# Nanobody mutations at the interface with a BrnT family toxin

The target was a BrnT family toxin, with this sequence: MFFEWDEGKNQSNIRKHGIDFADVPDMFNHPMLIRRDEDVECAEERWVSLGWLKALIGVVVYTERRGEVIRIISARKATKREARYYDQIIEN

The starting binder was this nanobody, numbered sequentially along the chain rather than by an antibody scheme: QLQLVESGGGLVQAGGSMRLSCAASGSVSDHINGWHRQAPGKQRELVAAIVDEFLFYDDSVKGRFTISRDNTKNTVYLQMNSLKVEDTAVYYCARIDDDDDEKTYWGQGTQVTVSS

Structure prediction before any mutation:
Amino acid sequence: MFFEWDEGKNQSNIRKHGIDFADVPDMFNHPMLIRRDEDVECAEERWVSLGWLKALIGVVVYTERRGEVIRIISARKATKREARYYDQIIEN
Amino acid sequence: QLQLVESGGGLVQAGGSMRLSCAASGSVSDHINGWHRQAPGKQRELVAAIVDEFLFYDDSVKGRFTISRDNTKNTVYLQMNSLKVEDTAVYYCARIDDDDDEKTYWGQGTQVTVSS
Repeated sequence: MFFEWDEGKNQSNIRKHGIDFADVPDMFNHPMLIRRDEDVECAEERWVSLGWLKALIGVVVYTERRGEVIRIISARKATKREARYYDQIIEN
Repeated sequence: QLQLVESGGGLVQAGGSMRLSCAASGSVSDHINGWHRQAPGKQRELVAAIVDEFLFYDDSVKGRFTISRDNTKNTVYLQMNSLKVEDTAVYYCARIDDDDDEKTYWGQGTQVTVSS
């Protein structure tokens, strides 16, 4: 499994959310809750994962490219409600 | 009082398919819904869960099982494909209320037996 991103978008994400995309790959080594991103204007299917992101529960938007390539689009902290979903499903 | 009633279990040959249903006496749309299973001599384990549009699957069932729900029928489903003998268990549907009580409600369970 390989990860890629646009570095300009990573810098914007760091400013907005305090999360570096370089920390995202490790989330895929832990249990995740996954949904399809319902933004139907995208040519590629987008996915949203809720999972363990370094020291907190995070939400990552990504696409799957050919083979096993994950393109990271955005990453943010989970809301209190989202983090509770993770805890109740995974940790309970 | 909330009631959860499982149905659809039974005997199936390995490689076969089966769909479990969990009828709820109330709405399913604002709650965490899941399927758990308990094989003889083992602890009950989470198989799949759904909350809002988020899905979880245990690694042992990924690509073979699909959880879904029909909000108009207050029903949660587990579609099981490519069944293995190791999937033999009592399957329980569960609901966790998304409130401060965090109480878990369980169905009675339905037996799934996969023969070789």

All the structures and binding effects that follow were computed, not measured.

## V51Y

The first mutant, V51Y, ranked far worse than the starting design. In the binder's CDR2, V51 had rested against Y85 and I89 on a target helix. With tyrosine there, the complex could not be modelled reliably, so no new contacts could be trusted. Plausibly, the ring was too large for the space valine had filled.

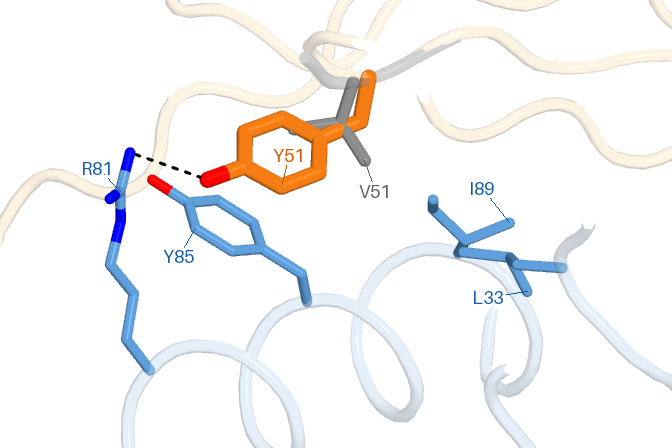
Binder mutation V51Y, with the old side chain in gray, the new one in orange and target L33, R81, Y85 and I89 in blue. Only one of the repeated predictions is pictured each time, with dashes for its possible hydrogen bonds; the text follows the consensus of the predictions, so the two can differ.

## V51T

Predicted affinity also fell sharply with V51T. Threonine is nearly valine's size, but trades a methyl group for a hydroxyl. It lost target Y85 and only grazed I89. Nearby, binder D52 lost its hydrogen bond and packing with target Y85, and binder E53 came off target R35. The site seemed to need nonpolar character as well as a suitable size.

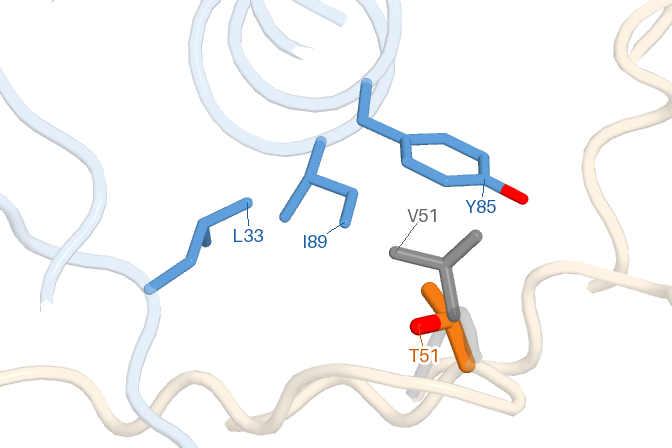
Binder mutation V51T, shown with target L33, Y85 and I89.

## T104I

T104I was predicted to be neutral. This CDR3 position lay at the edge of the interface, where threonine and isoleucine alike just brushed N92, the target's terminal residue. The added hydrophobic surface apparently had little to engage, and the starting design remained the current lead.

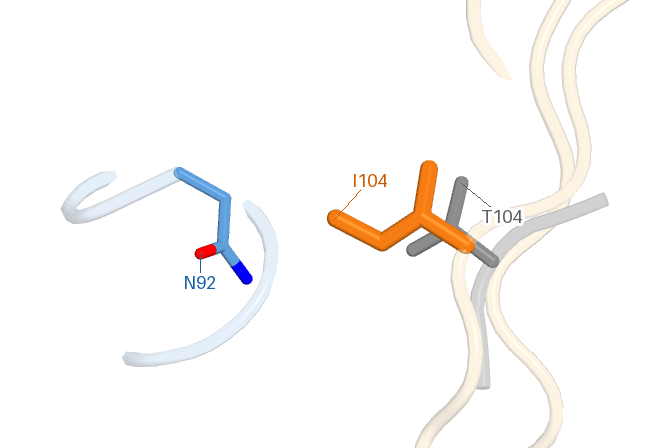
A close-up of T104I in the binder, with target N92.

## L55Y+I96L

The double mutant L55Y+I96L ranked about level with the current lead and was not kept. Binder position 55, in CDR2, retained its hydrogen bond to target I34, a link between backbones that either side chain could support. In CDR3, leucine lay against target Q88 as isoleucine had. Binder D98 lost its salt bridge to target R81, with no evident net cost.

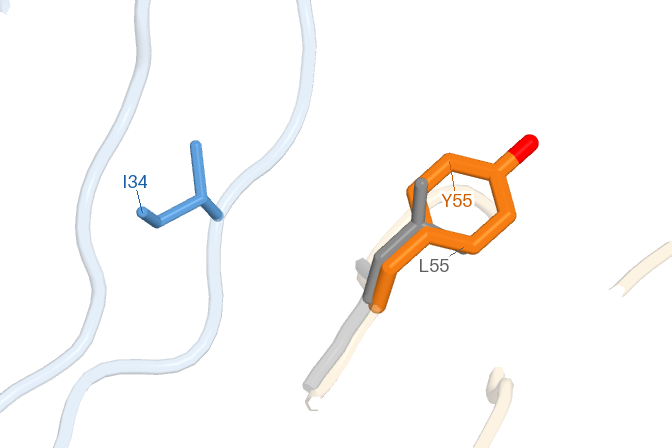
The binder's L55Y mutation, drawn with target I34.

## E102D

E102D left predicted affinity essentially unchanged. The CDR3 glutamate had only skimmed target R84 and Q88, whereas the shorter aspartate settled against Q88 and hydrogen-bonded to it. A close approach of like charges, binder E53 and target E38, also disappeared. The contacts did not explain why these apparent gains brought no benefit, and the mutation was set aside.

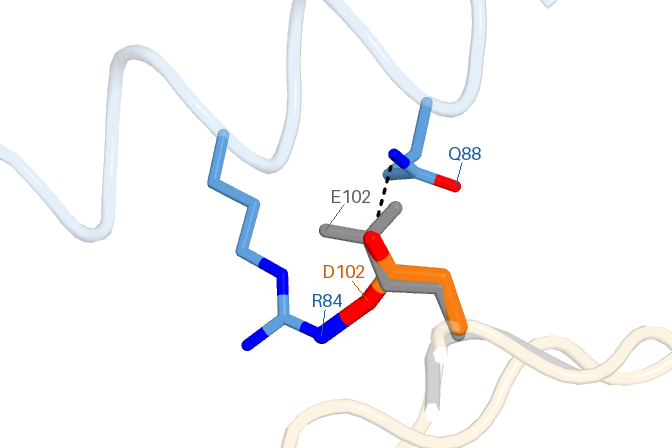
Binder mutation E102D alongside target R84 and Q88.

## V51Y+D100Y

V51Y+D100Y was predicted to bind far worse than the current lead. It replaced both the valine beside target Y85 and I89 and the CDR3 aspartate that had formed a salt bridge with target R84. No dependable binding geometry emerged. Since V51Y alone had done the same, this mutant said little about D100Y.

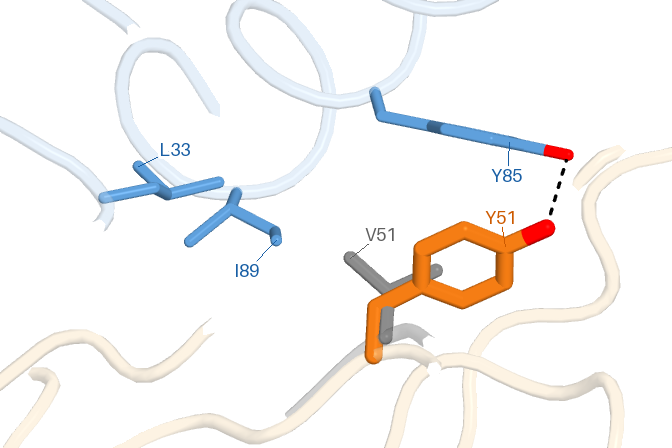
The V51Y mutation of this pair, shown with target L33, Y85 and I89.

## F54Y

F54Y ranked better and became the current lead. In CDR2, F54 had lain across the target's strand residues L33, I34, R35, V48 and L50. Tyrosine kept these contacts except for V48 and added a hydrogen bond to E82 on the target helix. The likely lesson was that the ring still covered a largely nonpolar surface while its hydroxyl reached a polar partner at the rim.

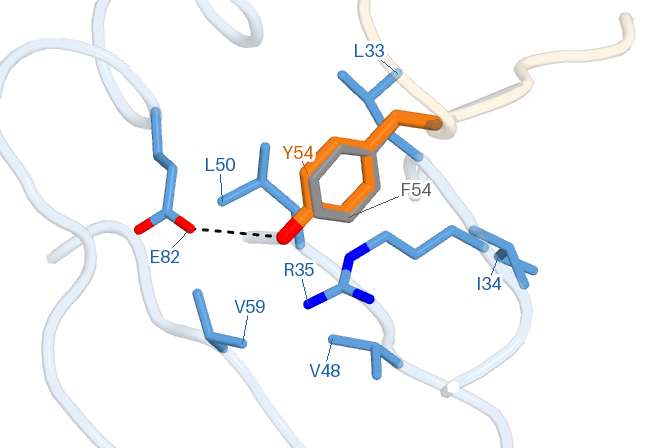
Binder mutation F54Y with target L33, I34, R35, V48, L50, V59 and E82.

## Y54E+L55I

With Y54E+L55I, predicted affinity fell below that of the current lead. Glutamate formed a salt bridge with target R35 but gave up the ring's broad packing and its hydrogen bond to target E82. Binder I55 lost the backbone bond to target I34.

The nanobody also shifted: its H36 bonded to the backbone of target I89, and its framework L46 met target L33 and I90, while binder D52, E53 and F56 each lost packing. The new contacts apparently did not compensate, although neither mutation could be blamed alone.

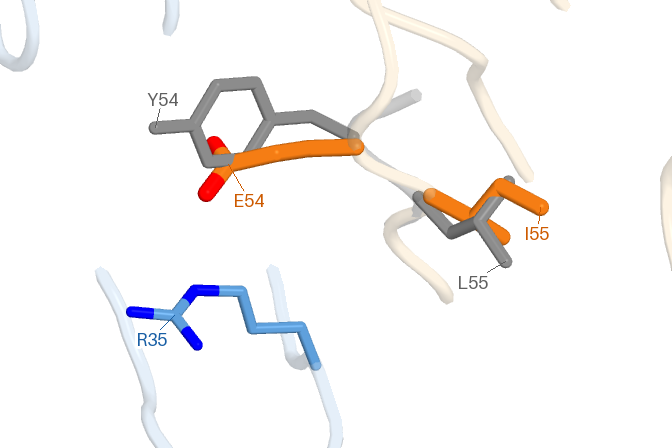
Y54E+L55I and target R35, with the previous binder superimposed on the mutant's position.

## I32Y+Y54I

I32Y+Y54I was predicted to be strongly deleterious. Binder I32, in CDR1, had nestled against target Y85, Q88 and I89, while binder Y54 had covered the strands. The mutant could not be placed on the target with confidence. Crowding at position 32, loss of the ring at 54, or both might have been responsible.

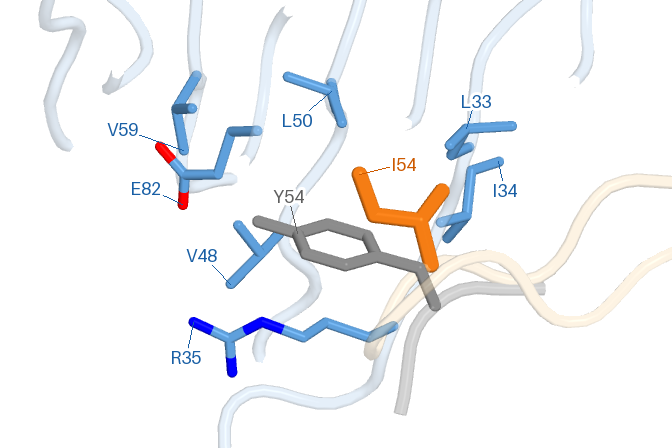
Y54I with target L33, I34, R35, V48, L50, V59 and E82, the mutant overlaid on the earlier design's position.

## D52W

D52W ranked far below the current lead. There, the CDR2 aspartate had formed a salt bridge with target R81 and had both touched and hydrogen-bonded to target Y85. Tryptophan leaned on the same residues without either polar interaction. Binder D98 picked up a hydrogen bond and packing with target Y85, but this was not enough. Either the added bulk or the lost polar bonds could have mattered.

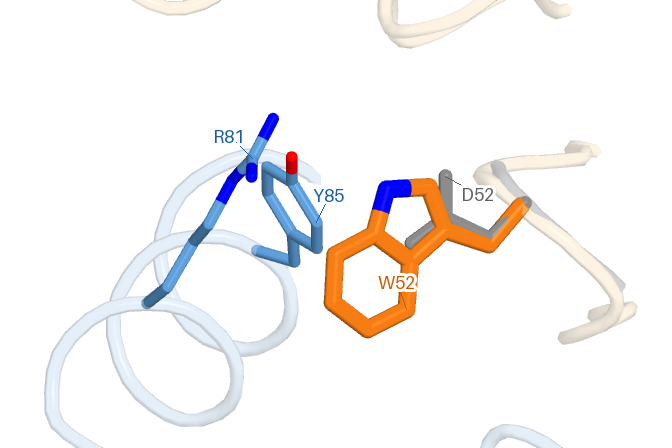
A close-up of D52W in the binder, with target R81 and Y85.

## D52F+D98Y

For D52F+D98Y, predicted affinity dropped steeply as well. Both new rings lay against target Y85, which binder D98 had only brushed in the current lead. Position 52 again lost its bonds to target R81 and Y85, and binder Y54 lost its hydrogen bond to target E82. The resemblance to D52W suggested that a large ring was unwelcome at 52, though D98Y may have contributed.

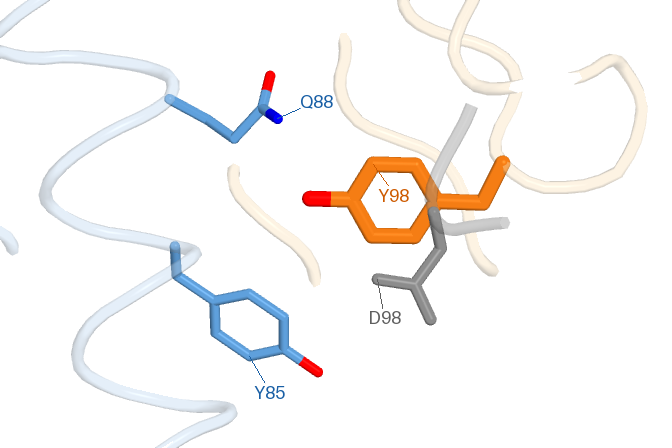
The binder's D98Y mutation, drawn with target Y85 and Q88.

## D52G+Y54W

D52G+Y54W was predicted to bind better and took over as the current lead. Glycine made no lasting target contact, surrendering the aspartate's bonds to R81 and Y85. Tryptophan lacked tyrosine's hydrogen bond but spread over target L33, I34, R35, V48, S49, L50 and E82.

The aspartate was therefore dispensable in this setting, which pointed toward bulk as the trouble with rings at binder position 52. The broad indole may have supplied the gain, perhaps with glycine letting the loop adjust, but the two mutations were not tested separately.

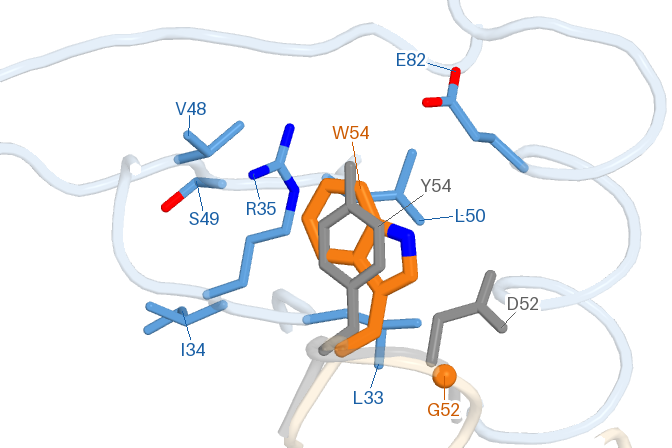
Binder mutations D52G+Y54W with target L33, I34, R35, V48, S49, L50 and E82.

## W54N

W54N ranked far worse than the current lead. Asparagine is small and polar, and could hardly replace an indole that had stretched from the target's strands to E82. The modelling yielded no trustworthy arrangement of the complex. As a single mutation, this gave direct support for the importance of binder position 54.

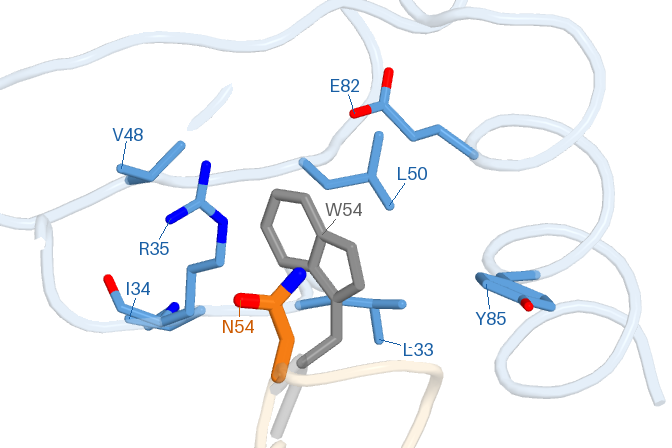
W54N with target L33, I34, R35, V48, L50, E82 and Y85, the mutant superimposed on the earlier design's position.

## V51M+E102Q

V51M+E102Q brought a large fall in predicted affinity. Methionine kept contact with target Y85 but not I89, while binder I32 came away from target Y85 and binder I96 from target Q88. Glutamine at 102 grazed target Q88 just as glutamate had. The longer methionine may have displaced its neighbours from the helix, though its effect was not isolated.

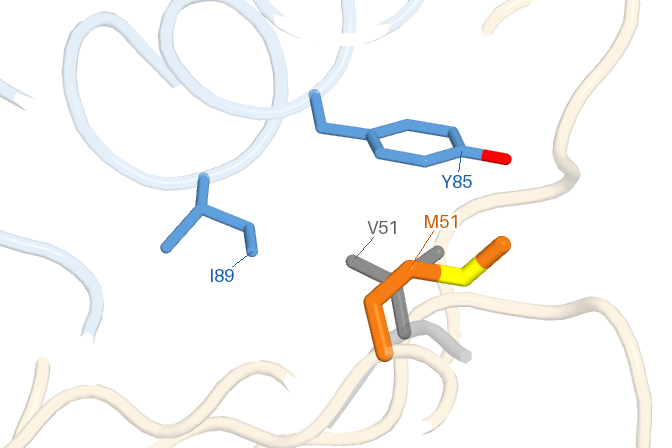
Binder mutation V51M alongside target Y85 and I89.

## V51I+E102S

V51I+E102S ranked about the same as the current lead and was not carried forward. Isoleucine touched target Y85 without I89, binder I32 again lost target Y85, and serine gave up a faint contact with target Q88. Unlike the methionine mutant, this one preserved the packing of binder I96 on target Q88. Together, the variants suggested that position 51 suited a compact, branched, nonpolar side chain.

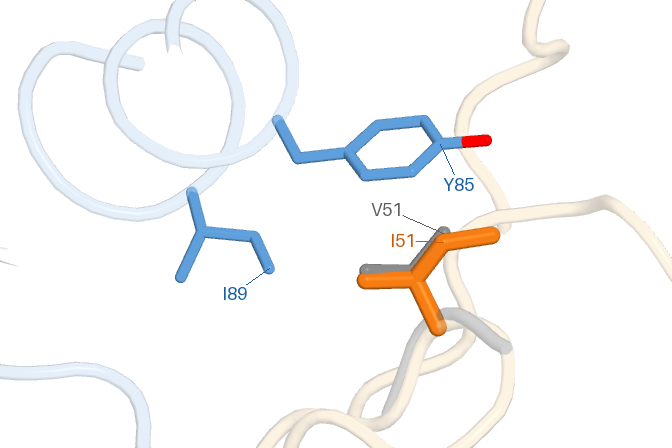
A close-up of V51I in the binder, with target Y85 and I89.

## W54F+F56L

W54F+F56L was predicted to bind much worse. It shrank two CDR2 aromatics at once: W54 over the target's strands, and F56, which had spanned target L33, I89 and I90. No convincing model of the complex remained. Phenylalanine at 54 had supported an interface in the starting design, so the cause might have been F56L, the combined loss of surface, or a poorer fit of F54 alongside binder G52.

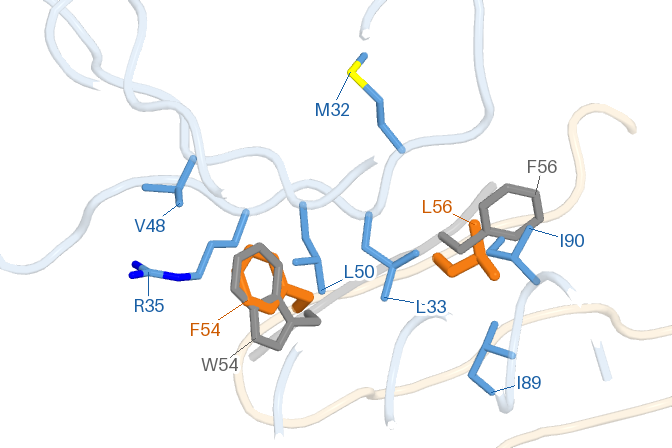
Binder mutations W54F+F56L with target M32, L33, R35, V48, L50, I89 and I90.

## D98A

D98A made little difference to predicted affinity and was not retained. Alanine removed the salt bridge from this CDR3 position to target R84, leaving only glancing contacts with R84, Y85 and Q88. Meanwhile, binder E53 gained a salt bridge with target R35. One bridge may have offset the other, or the original may have been worth little, as is common for charge pairs exposed to water.

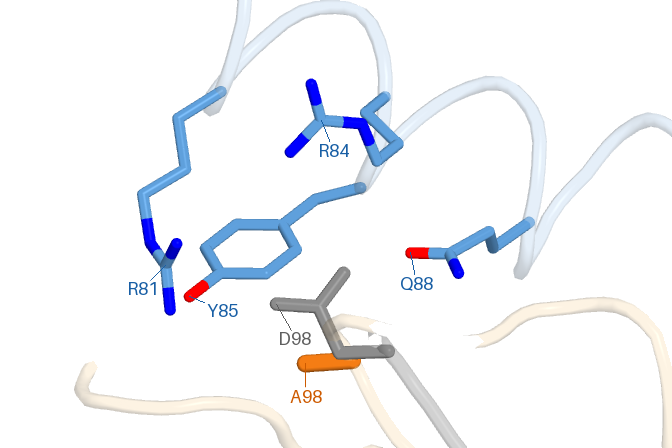
The binder's D98A mutation, shown with target R81, R84, Y85 and Q88.

## N33Y

The mutant N33Y ranked on a par with the current lead, which stayed in place. Although this CDR1 position adjoined binder I32, neither asparagine nor tyrosine made persistent contact with the target. Binder D98 gained some packing against target R84, with no appreciable effect.

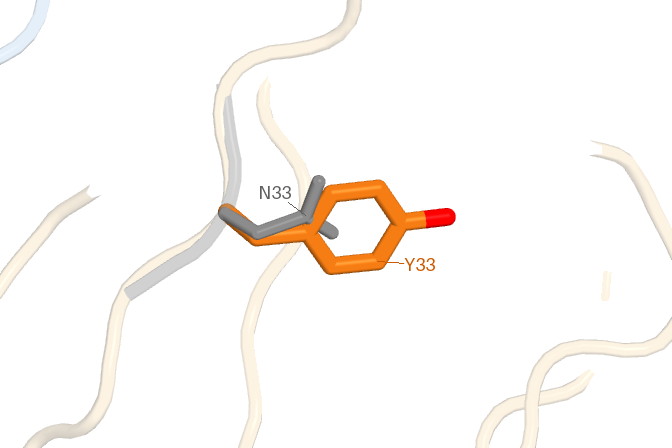
Binder mutation N33Y, with no target residue near enough to be drawn.

## D97A+D98I

With D97A+D98I, predicted affinity rose, and this mutant became the current lead. In CDR3, D97 had scarcely reached target Q88, and D98 had formed a salt bridge with target R84. Now A97 and I98 made backbone hydrogen bonds to Q88 and R84, respectively. Binder D100 took up a salt bridge with target R84, binder E53 gained one with target R35, and binder W54 extended its packing to target Y85.

Removing charge from a very acidic loop may have let it settle against the helix. D98A alone had been neutral, so losing that one charge seemed insufficient, and the credit belonged to the pair.

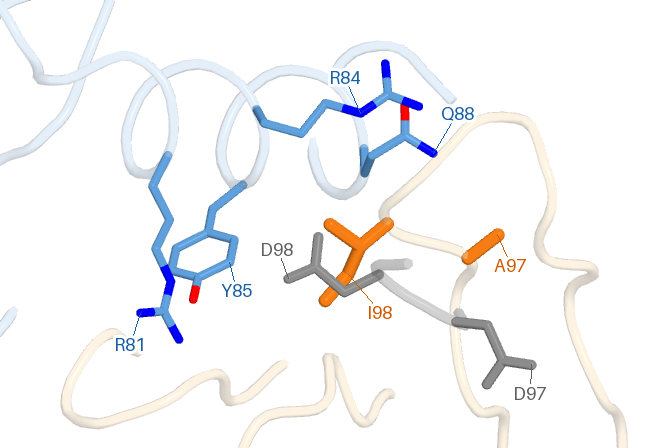
Binder mutations D97A+D98I alongside target R81, R84, Y85 and Q88.

## The resulting design

The D97A+D98I mutant was the best overall. It carried D52G+F54W+D97A+D98I relative to the starting design, ranked far better than it, and had a confidently predicted interface.

Its sequence was: QLQLVESGGGLVQAGGSMRLSCAASGSVSDHINGWHRQAPGKQRELVAAIVGEWLFYDDSVKGRFTISRDNTKNTVYLQMNSLKVEDTAVYYCARIAIDDDEKTYWGQGTQVTVSS

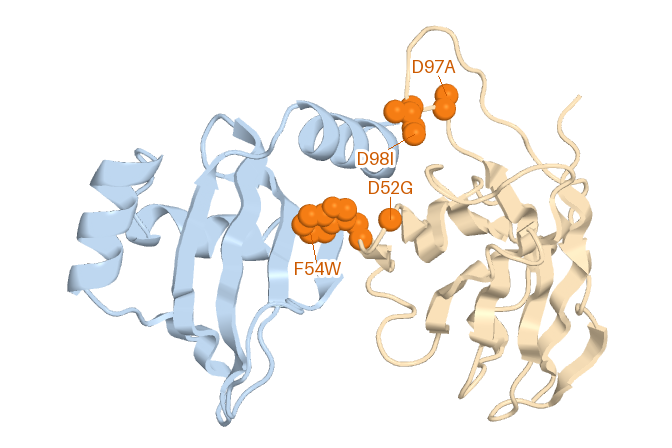
The whole final complex, with the target in pale blue, the binder in pale orange and the side chains that differ from the start as orange spheres.

## What the predictions favoured

The predictions favoured an interface anchored by CDR2. Binder position 54 called for a large aromatic over the target's strands around L33 and L50, with tryptophan alongside G52 the best combination tried. Position 51 suited valine, or apparently isoleucine, against target Y85. Binder F56 covered target L33, I89 and I90, while position 55 bonded to target I34 through its backbone, with either leucine or tyrosine.

Along the target helix, the binder's nonpolar I32, L46, A49 and I96 together covered Y85, Q88 and I89, though none was tested alone. The preferred CDR3 was less acidic, with backbone hydrogen bonds at 97 and 98. Acidic side chains remained at binder positions 53 and 100, paired with target R35 and R84.

The changes to avoid were polar, long or bulky side chains at binder position 51, large rings at 52, and loss of the aromatic at 54. Enlarging I32 or shrinking F56 also deserved caution, although each was tried only with a change at 54.